Researcher: The target is a NADAR family protein, and the binder is a helical minibinder of 72 residues.

Target sequence: MNIDSFRGEHAFLSNFYECQLTYNNFTYLNVEAAFQAQKCPGSESRFTNLLPSPAKKLGRKVDLHPDWEKVKVQIMREILKIKFQNEELKEKLKATKEAELIEGNTWGDTFWGVSRGNGKNMLGKLLMEIRKEL

Starting binder: SARELLRRVFRRIIRVYRAVAGSGASAEEILAILLRDADPEEAARLRRMAEEYDFDDPQTIDYLRDLLERLQ

A model of the two together, with the target as the first chain:
């Protein structure tokens, strides 16, 4: 079985899903805000009250960490591990069993997801990696 | 009501984006189009949203579509 849309009953897989998480002493309202905050260490407090789209917009404006491209996957992995320490979300992730998890999207993200049949699906890969360790 | 205002504003943003997505319109150009026929209440909301949302970002538009569905 393939889950290729992180909406509806599978919305909990999306980085835009509302979930409070604490990463390195800052608490965010969603994965997207936590992730974007790491682009500019020292700016984290600017992201702690942001919904996903405002966080993405702010993240485009900060002075990007020079090593960002080298560390972003590991940062996402760490944030997702924290997200799925929540017992309810952990059980939802387990319930996907061995389904392939694909962040299908229409906005052209081919690194984190798959758009129009193309992409590395790094978000889906990290989610399946975390699921295997539960 | 505030809920009805949000539904109207979200629908306008999504509709205008779809009309101009292929043309490379900037967020500023999209906001200008949105404001042409907006009443004062809609215009105020649109201007505040433009400070926090990139109207030329397709992921943002997709998110607003999801929020609109939850307002139905």
């Amino acid at each position: 079985m393939n889950i290729d849309s992180f909406r509806g009953e599978h919305a909990f897989l999306s980085n835009f899903y509302e979930c409070q998480l604490t990463y390195n002493n800052f608490t965010y309202l969603n994965v997207e805000a936590a992730f974007q905050a790491q682009k500019c260490p020292g700016s984290e407090s600017r992201f702690t009250n942001l919904l996903p789209s405002p966080a993405k917009k702010l993240g485009r404006k900060v002075d990007l960490h020079p090593d960002w491209e080298k560390v972003k996957v590991q940062i996402m992995r760490e944030i997702l591990k924290i997200k799925f320490q929540n017992e309810e979300l952990k059980e939802k992730l387990k319930a996907t069993k061995e389904a392939e998890l694909i962040e299908g999207n229409t906005w052209g993200d081919t690194f984190w997801g798959v758009s129009r049949g193309n992409g590395k699906n790094m978000l889906g890969k990290l989610l399946m990696e975390i699921r295997k360790e539960l | 009501s505030a809920r009805e205002l949000l539904r109207r504003v979200f629908r306008r943003i999504i509709r205008v984006y779809r009309a101009v997505a292929g043309s490379g319109a900037s967020a500023e150009e999209i906001l200008a189009i949105l404001l042409r026929d907006a009443d004062p209440e809609e215009a105020a909301r649109l201007r505040r949203m433009a400070e926090e949302y990139d109207f030329d970002d397709p992921q943002t538009i997709d998110y607003l579509r999801d929020l609109l569905e939850r307002l139905q």

What is the site like?

Modeller: A helical stretch of the target presents S53 and P54 beside positively charged K56, K57 and R60, while loops supply R7 and aromatic F16 and W107. The binder meets them with the end of helix 3, the following loop and helix 4. All structures and outcomes here are computed predictions, untested by experiment.

Researcher: The first candidate changes the binder's Y to N at position 53 and D to Y at position 57. What happens?

Modeller: The pair is predicted to weaken binding greatly. In the starting loop, Y53 rests against target S53 and P54, and D57 forms a salt bridge with target K56. The candidate has no reliable placement. Losing either the ring or the charge could be responsible.

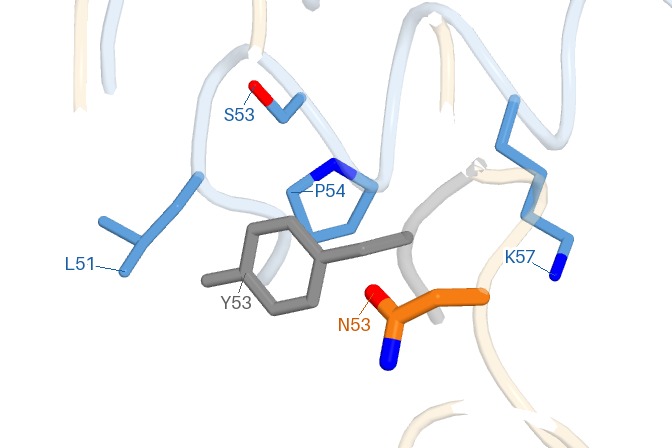
Y to N at position 53, overlaid on the earlier pose, with the old side chain gray, the new one orange and target L51, S53, P54 and K57 blue. The close-ups each come from a single predicted structure, whose polar contacts are dashed; the text follows the consensus of the predictions, so the two can differ.

Researcher: From the start again, what about E to Y at position 52 with D to Y at position 57?

Modeller: Predicted affinity is much lower. Binder E52 originally lies against target P54, but the new arrangement is uncertain. Both candidates so far remove the acid facing target K56, which suggests that it matters, though neither isolates it.

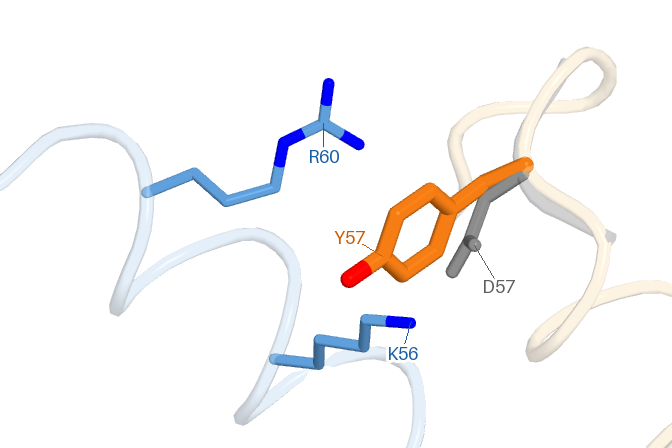
D to Y at position 57, overlaid on the earlier pose, near target K56 and R60.

Researcher: And R to A at position 48?

Modeller: Predicted binding is essentially unchanged. Neither side chain at this helix 3 position keeps contact with the target, and the start remains the running best.

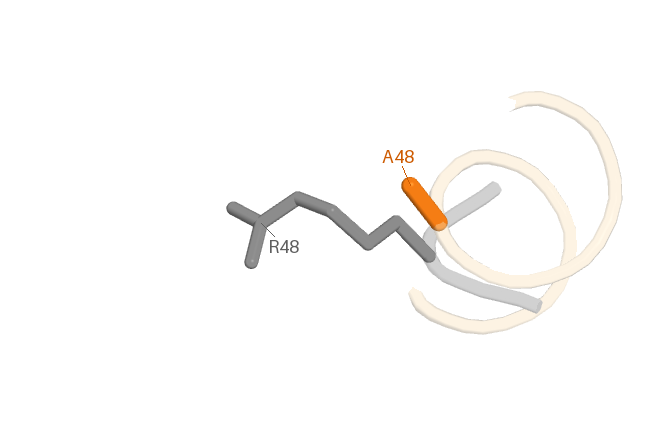
R to A at position 48, with no target residue close enough to draw.

Researcher: How about T to L at position 60 with D to M at position 62?

Modeller: Together they are computed to be unfavorable. In helix 4, T60 touches target S53, while D62 pairs with target R7 and leans on W107. Two polar groups become hydrophobic, a plausible mismatch for serine and arginine, but the resulting pose is too uncertain to tell.

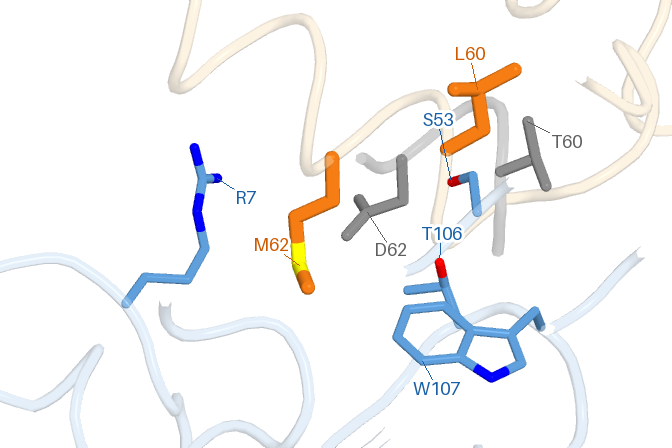
T to L at position 60 and D to M at position 62, with target R7, S53, T106 and W107.

Researcher: What comes of P to G at position 58 and R to K at position 65?

Modeller: They are predicted to strengthen binding greatly, making this the running best. Proline lies against target W107, whereas glycine only grazes it. K65 brushes target R7, where arginine has no lasting contact. Binder T60 gains a hydrogen bond to target S53, and Q59 loses its packing against target K56. Glycine may let helix 4 settle differently, but neither replacement can take sole credit.

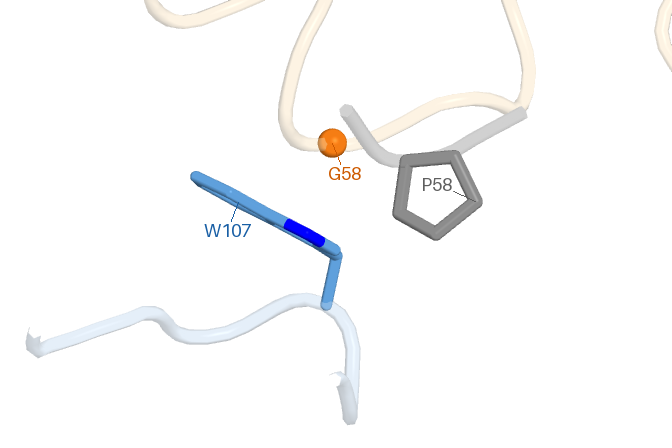
P to G at position 58, beside target W107.

Researcher: With those carried forward, what does T to S at position 60 do?

Modeller: Predicted affinity hardly moves, so threonine stays. Serine keeps the hydrogen bond to target S53 without the packing, suggesting that the hydroxyl matters more than the methyl. Binder D54 gains packing against target R60, while Y53 leaves target P54.

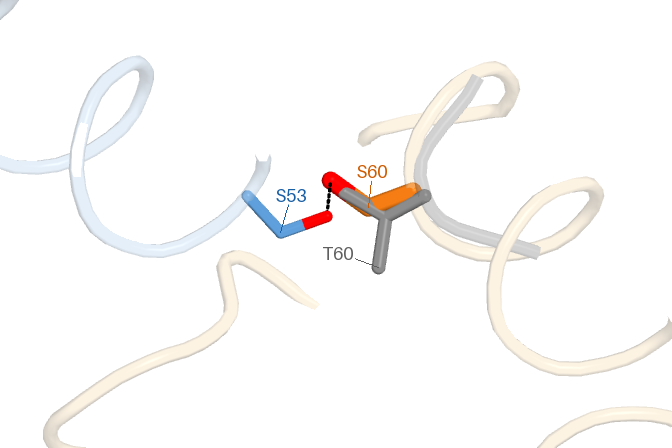
T to S at position 60, beside target S53.

Researcher: And T to Y at position 60 with Y to I at position 63?

Modeller: This candidate is predicted to impair binding severely. It replaces the small hydrogen-bonding partner of target S53 and removes the ring lying against target F16 and P52. No dependable pose emerges, and the two effects cannot be separated.

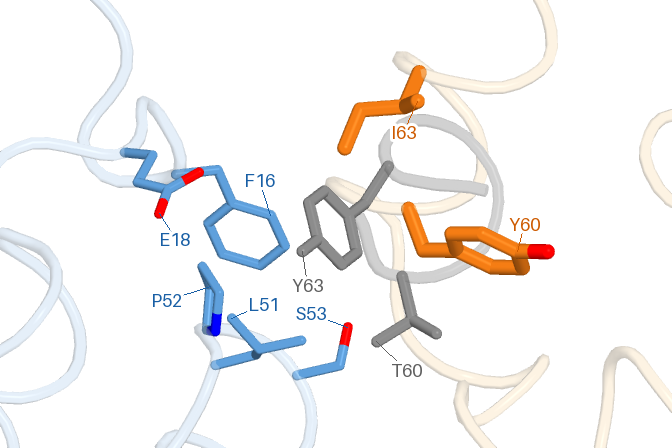
T to Y at position 60 and Y to I at position 63, with target F16, P52 and S53.

Researcher: What about T to F at position 60 alone?

Modeller: That is computed to be highly unfavorable. Phenylalanine cannot make threonine's hydrogen bond to target S53, and the binder's placement becomes uncertain. Since serine is tolerated, this spot probably needs something small and polar.

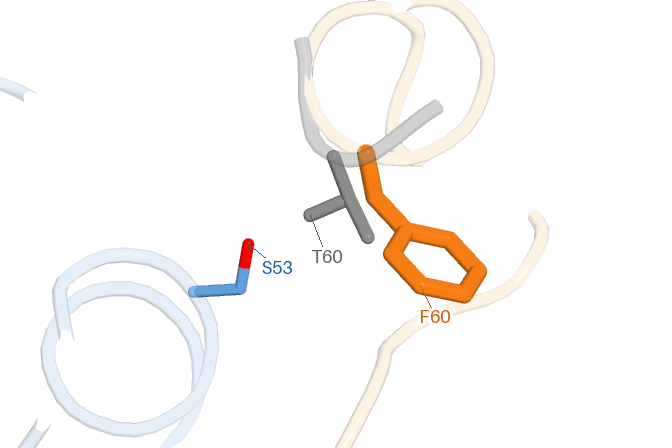
T to F at position 60, beside target S53.

Researcher: How do A to Y at position 50 and D to V at position 54 fare?

Modeller: Predicted affinity is far lower. Position 50 keeps its backbone hydrogen bond to target K57. Valine still touches K57 and adds a backbone bond to target S53, but lacks D54's salt bridges to target K57 and R60. Binder D56 picks up R60, while packing against target P52 and P54 disappears. The missing charge is a likely cause, though tyrosine may contribute.

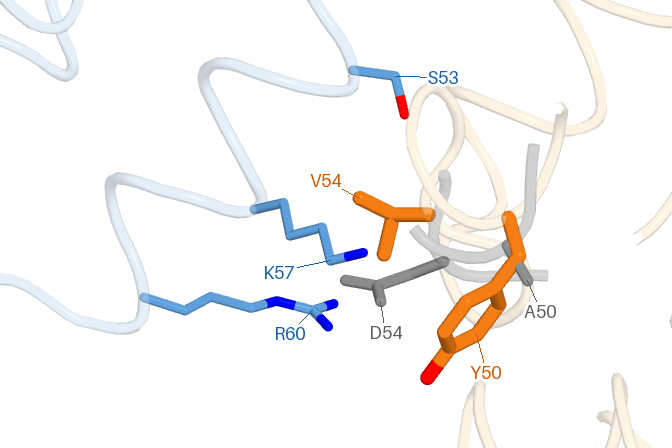
A to Y at position 50 and D to V at position 54, with target S53, K57 and R60.

Researcher: And T to F at position 60 with Y to F at position 63?

Modeller: The combination is predicted to weaken binding sharply. A ring remains available for target F16 and P52, but the side-chain bond to target S53 is impossible and the pose is unreliable. Binder F60 alone carries a large predicted penalty, so this says little about Y63's hydroxyl.

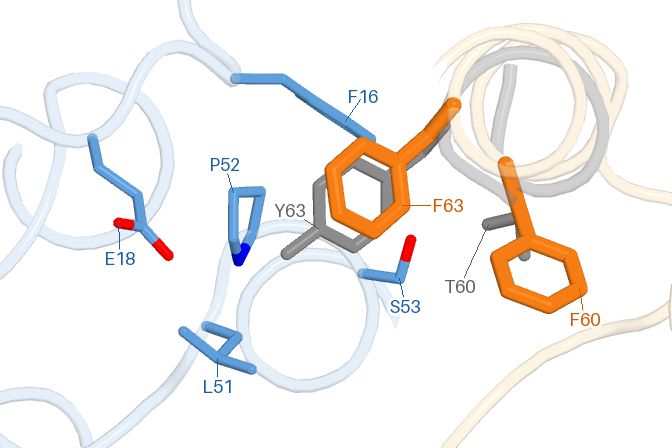
T to F at position 60 and Y to F at position 63, with target F16, P52 and S53.

Researcher: What does Y to M at position 53 give?

Modeller: It is predicted to improve binding and joins the running best. Tyrosine touches target S53 and P54, methionine only S53. A flexible, slimmer chain may fit the loop more easily, but the contacts alone do not explain the gain.

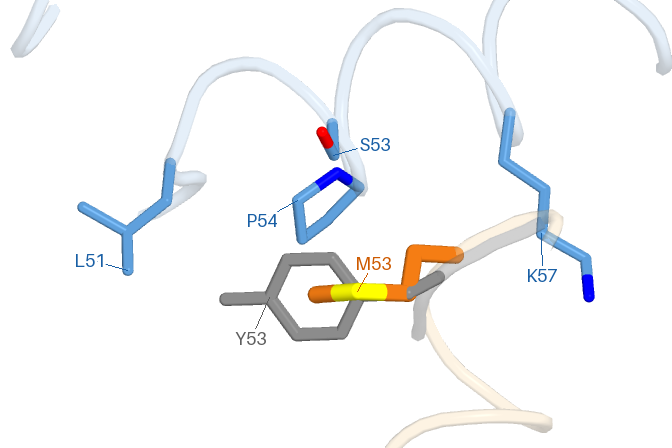
Y to M at position 53, with target L51, S53, P54 and K57.

Researcher: And A to E at position 21?

Modeller: The replacement is computed to be about neutral and is not kept. In helix 1, neither residue steadily engages the target.

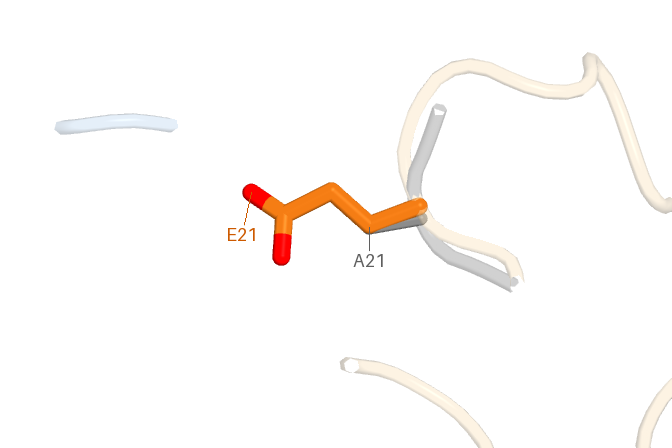
A to E at position 21, with no target residue close enough to draw.

Researcher: What about A to G at position 50 with E to L at position 52?

Modeller: Predicted affinity is higher, and both enter the running best. Glycine preserves the backbone bond to target K57, leucine takes over glutamate's contact with target P54, and binder D62 regains a salt bridge to target R7. Leucine plausibly suits proline's nonpolar ring, although its effect is not isolated.

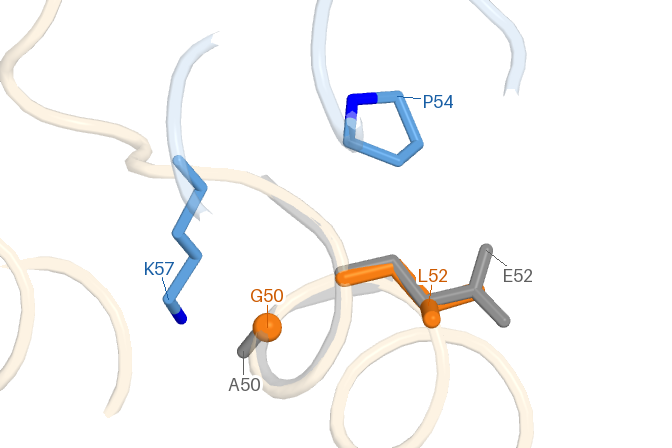
A to G at position 50 and E to L at position 52, with target P54 and K57.

Researcher: How does D to I at position 54 fare?

Modeller: It is predicted to impair binding greatly. Isoleucine lies against target K56, K57 and R60 and bonds to S53 through its backbone, but aspartate's salt bridges vanish. Binder E51 loses its bond to target K57, and D62 leaves target R7. New bridges from binder D56 to target R60 and binder E69 to R7 apparently cannot compensate. As with valine, hydrophobic contact seems a poor substitute for charge.

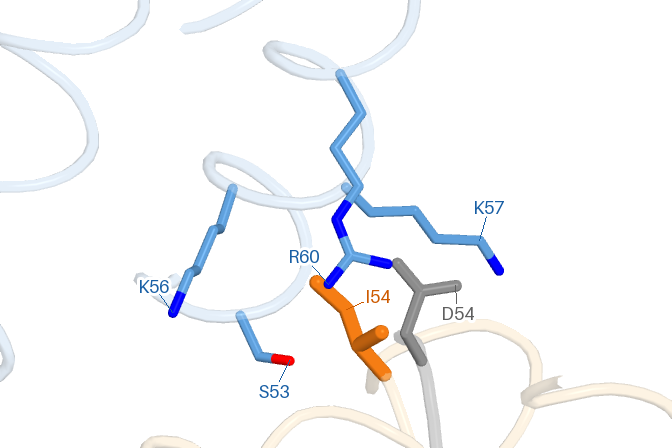
D to I at position 54, with target S53, K56, K57 and R60.

Researcher: And Q to W at position 59?

Modeller: Predicted affinity is much lower. In helix 4, glutamine sits against target F16 and W107 and hydrogen bonds to K56. Tryptophan also reaches target E103, N105 and D109, bonding to D109 instead of K56. Among other shifts, binder E51 loses its bond to target K57, and Y63 leaves target S53. The bulky ring may disturb the surrounding fit despite its wider reach.

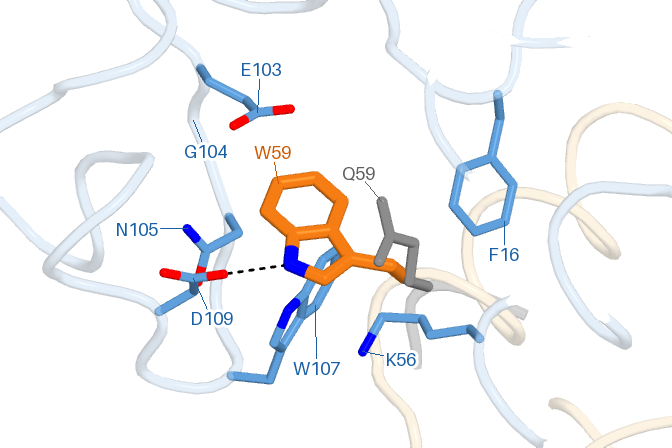
Q to W at position 59, with target F16, K56, E103, N105, W107 and D109.

Researcher: What happens with M to F at position 53?

Modeller: It is computed to be unfavorable. Phenylalanine keeps contact with target S53 and adds P54, just as tyrosine does. Both rings trail methionine, suggesting that a rigid aromatic fits less well here.

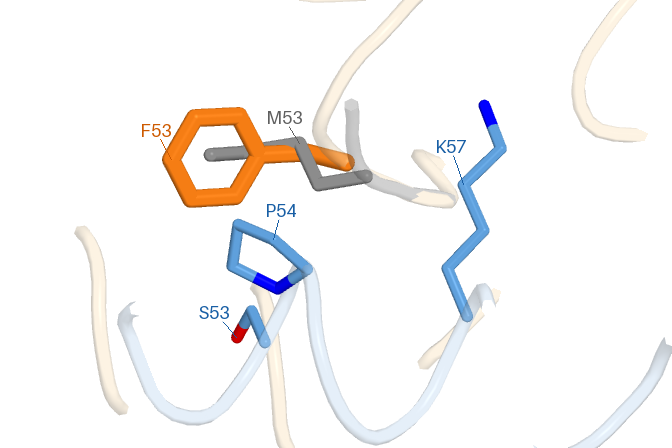
M to F at position 53, with target S53, P54 and K57.

Researcher: What about G to A at position 50 and G to P at position 58?

Modeller: Restoring these starting residues is predicted to weaken binding markedly. Proline rests on target W107 again, as does binder D62, but position 50 loses its backbone bond to target K57. Binder D54 loses its bridge to that lysine while gaining a backbone bond to target S53. The glycines may permit a better backbone arrangement, though their shares are unclear.

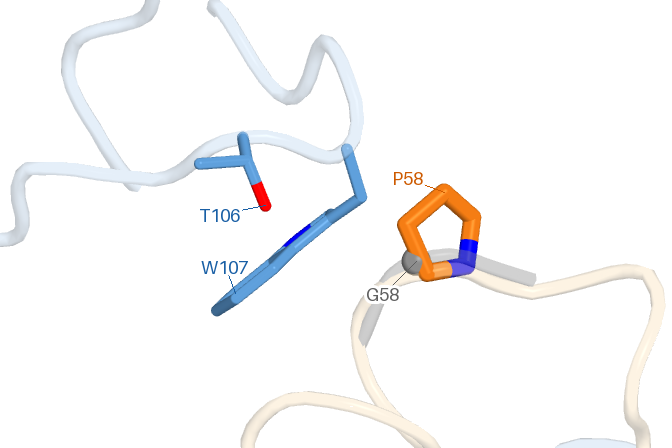
G to P at position 58, beside target T106 and W107.

Researcher: And G to R at position 58?

Modeller: That is computed to be strongly unfavorable. Arginine reaches target T106 and W107, where glycine merely skims W107, but binder D62 loses its salt bridge to target R7. As with proline, filling this space may shift helix 4.

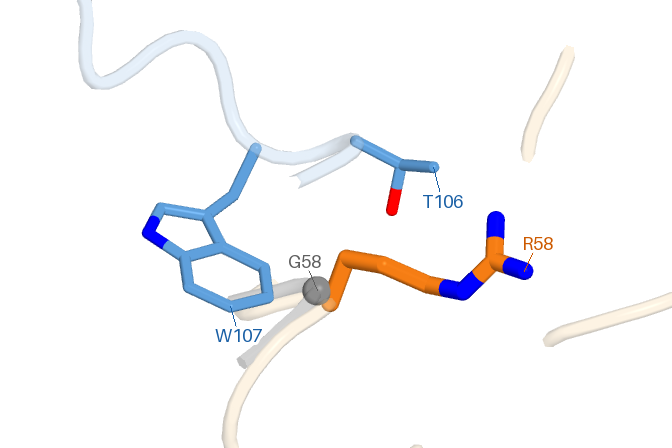
G to R at position 58, beside target T106 and W107.

Researcher: Which design is best overall?

Modeller: It carries G50, L52, M53, G58 and K65, with a confidently modelled interface and much higher predicted affinity than the start.

Final binder: SARELLRRVFRRIIRVYRAVAGSGASAEEILAILLRDADPEEAARLRRMGELMDFDDGQTIDYLKDLLERLQ

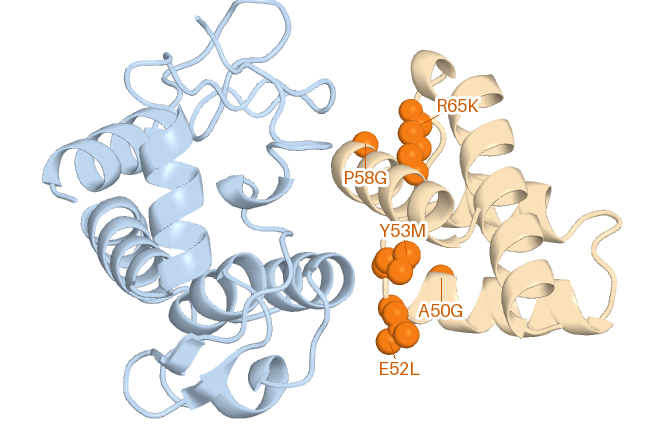
The final complex, with the target pale blue, the binder pale orange and side chains that differ from the start as orange spheres.

Researcher: What does this target want from a binder?

Modeller: The predictions favor acids facing its positive charges, most clearly binder D54 against target K57 and R60. Binder D57 pairs with target K56, and binder D62 and D66 with target R7, though none of these three is changed alone. They also favor a small hydroxyl side chain at binder position 60 for target S53, glutamine at 59 for target F16, K56 and W107, and flexible methionine at 53.

The best model also has binder Y63 against target F16, P52 and S53, binder L52 on target P54, and the backbone at 50 and 51 bonded to target K57. Glycine is favored at binder position 58, and less certainly at 50. The predictions argue against hydrophobic residues at 54, aromatic rings at 53, 59 or 60, and bulk at 58, even where these touch more of the target.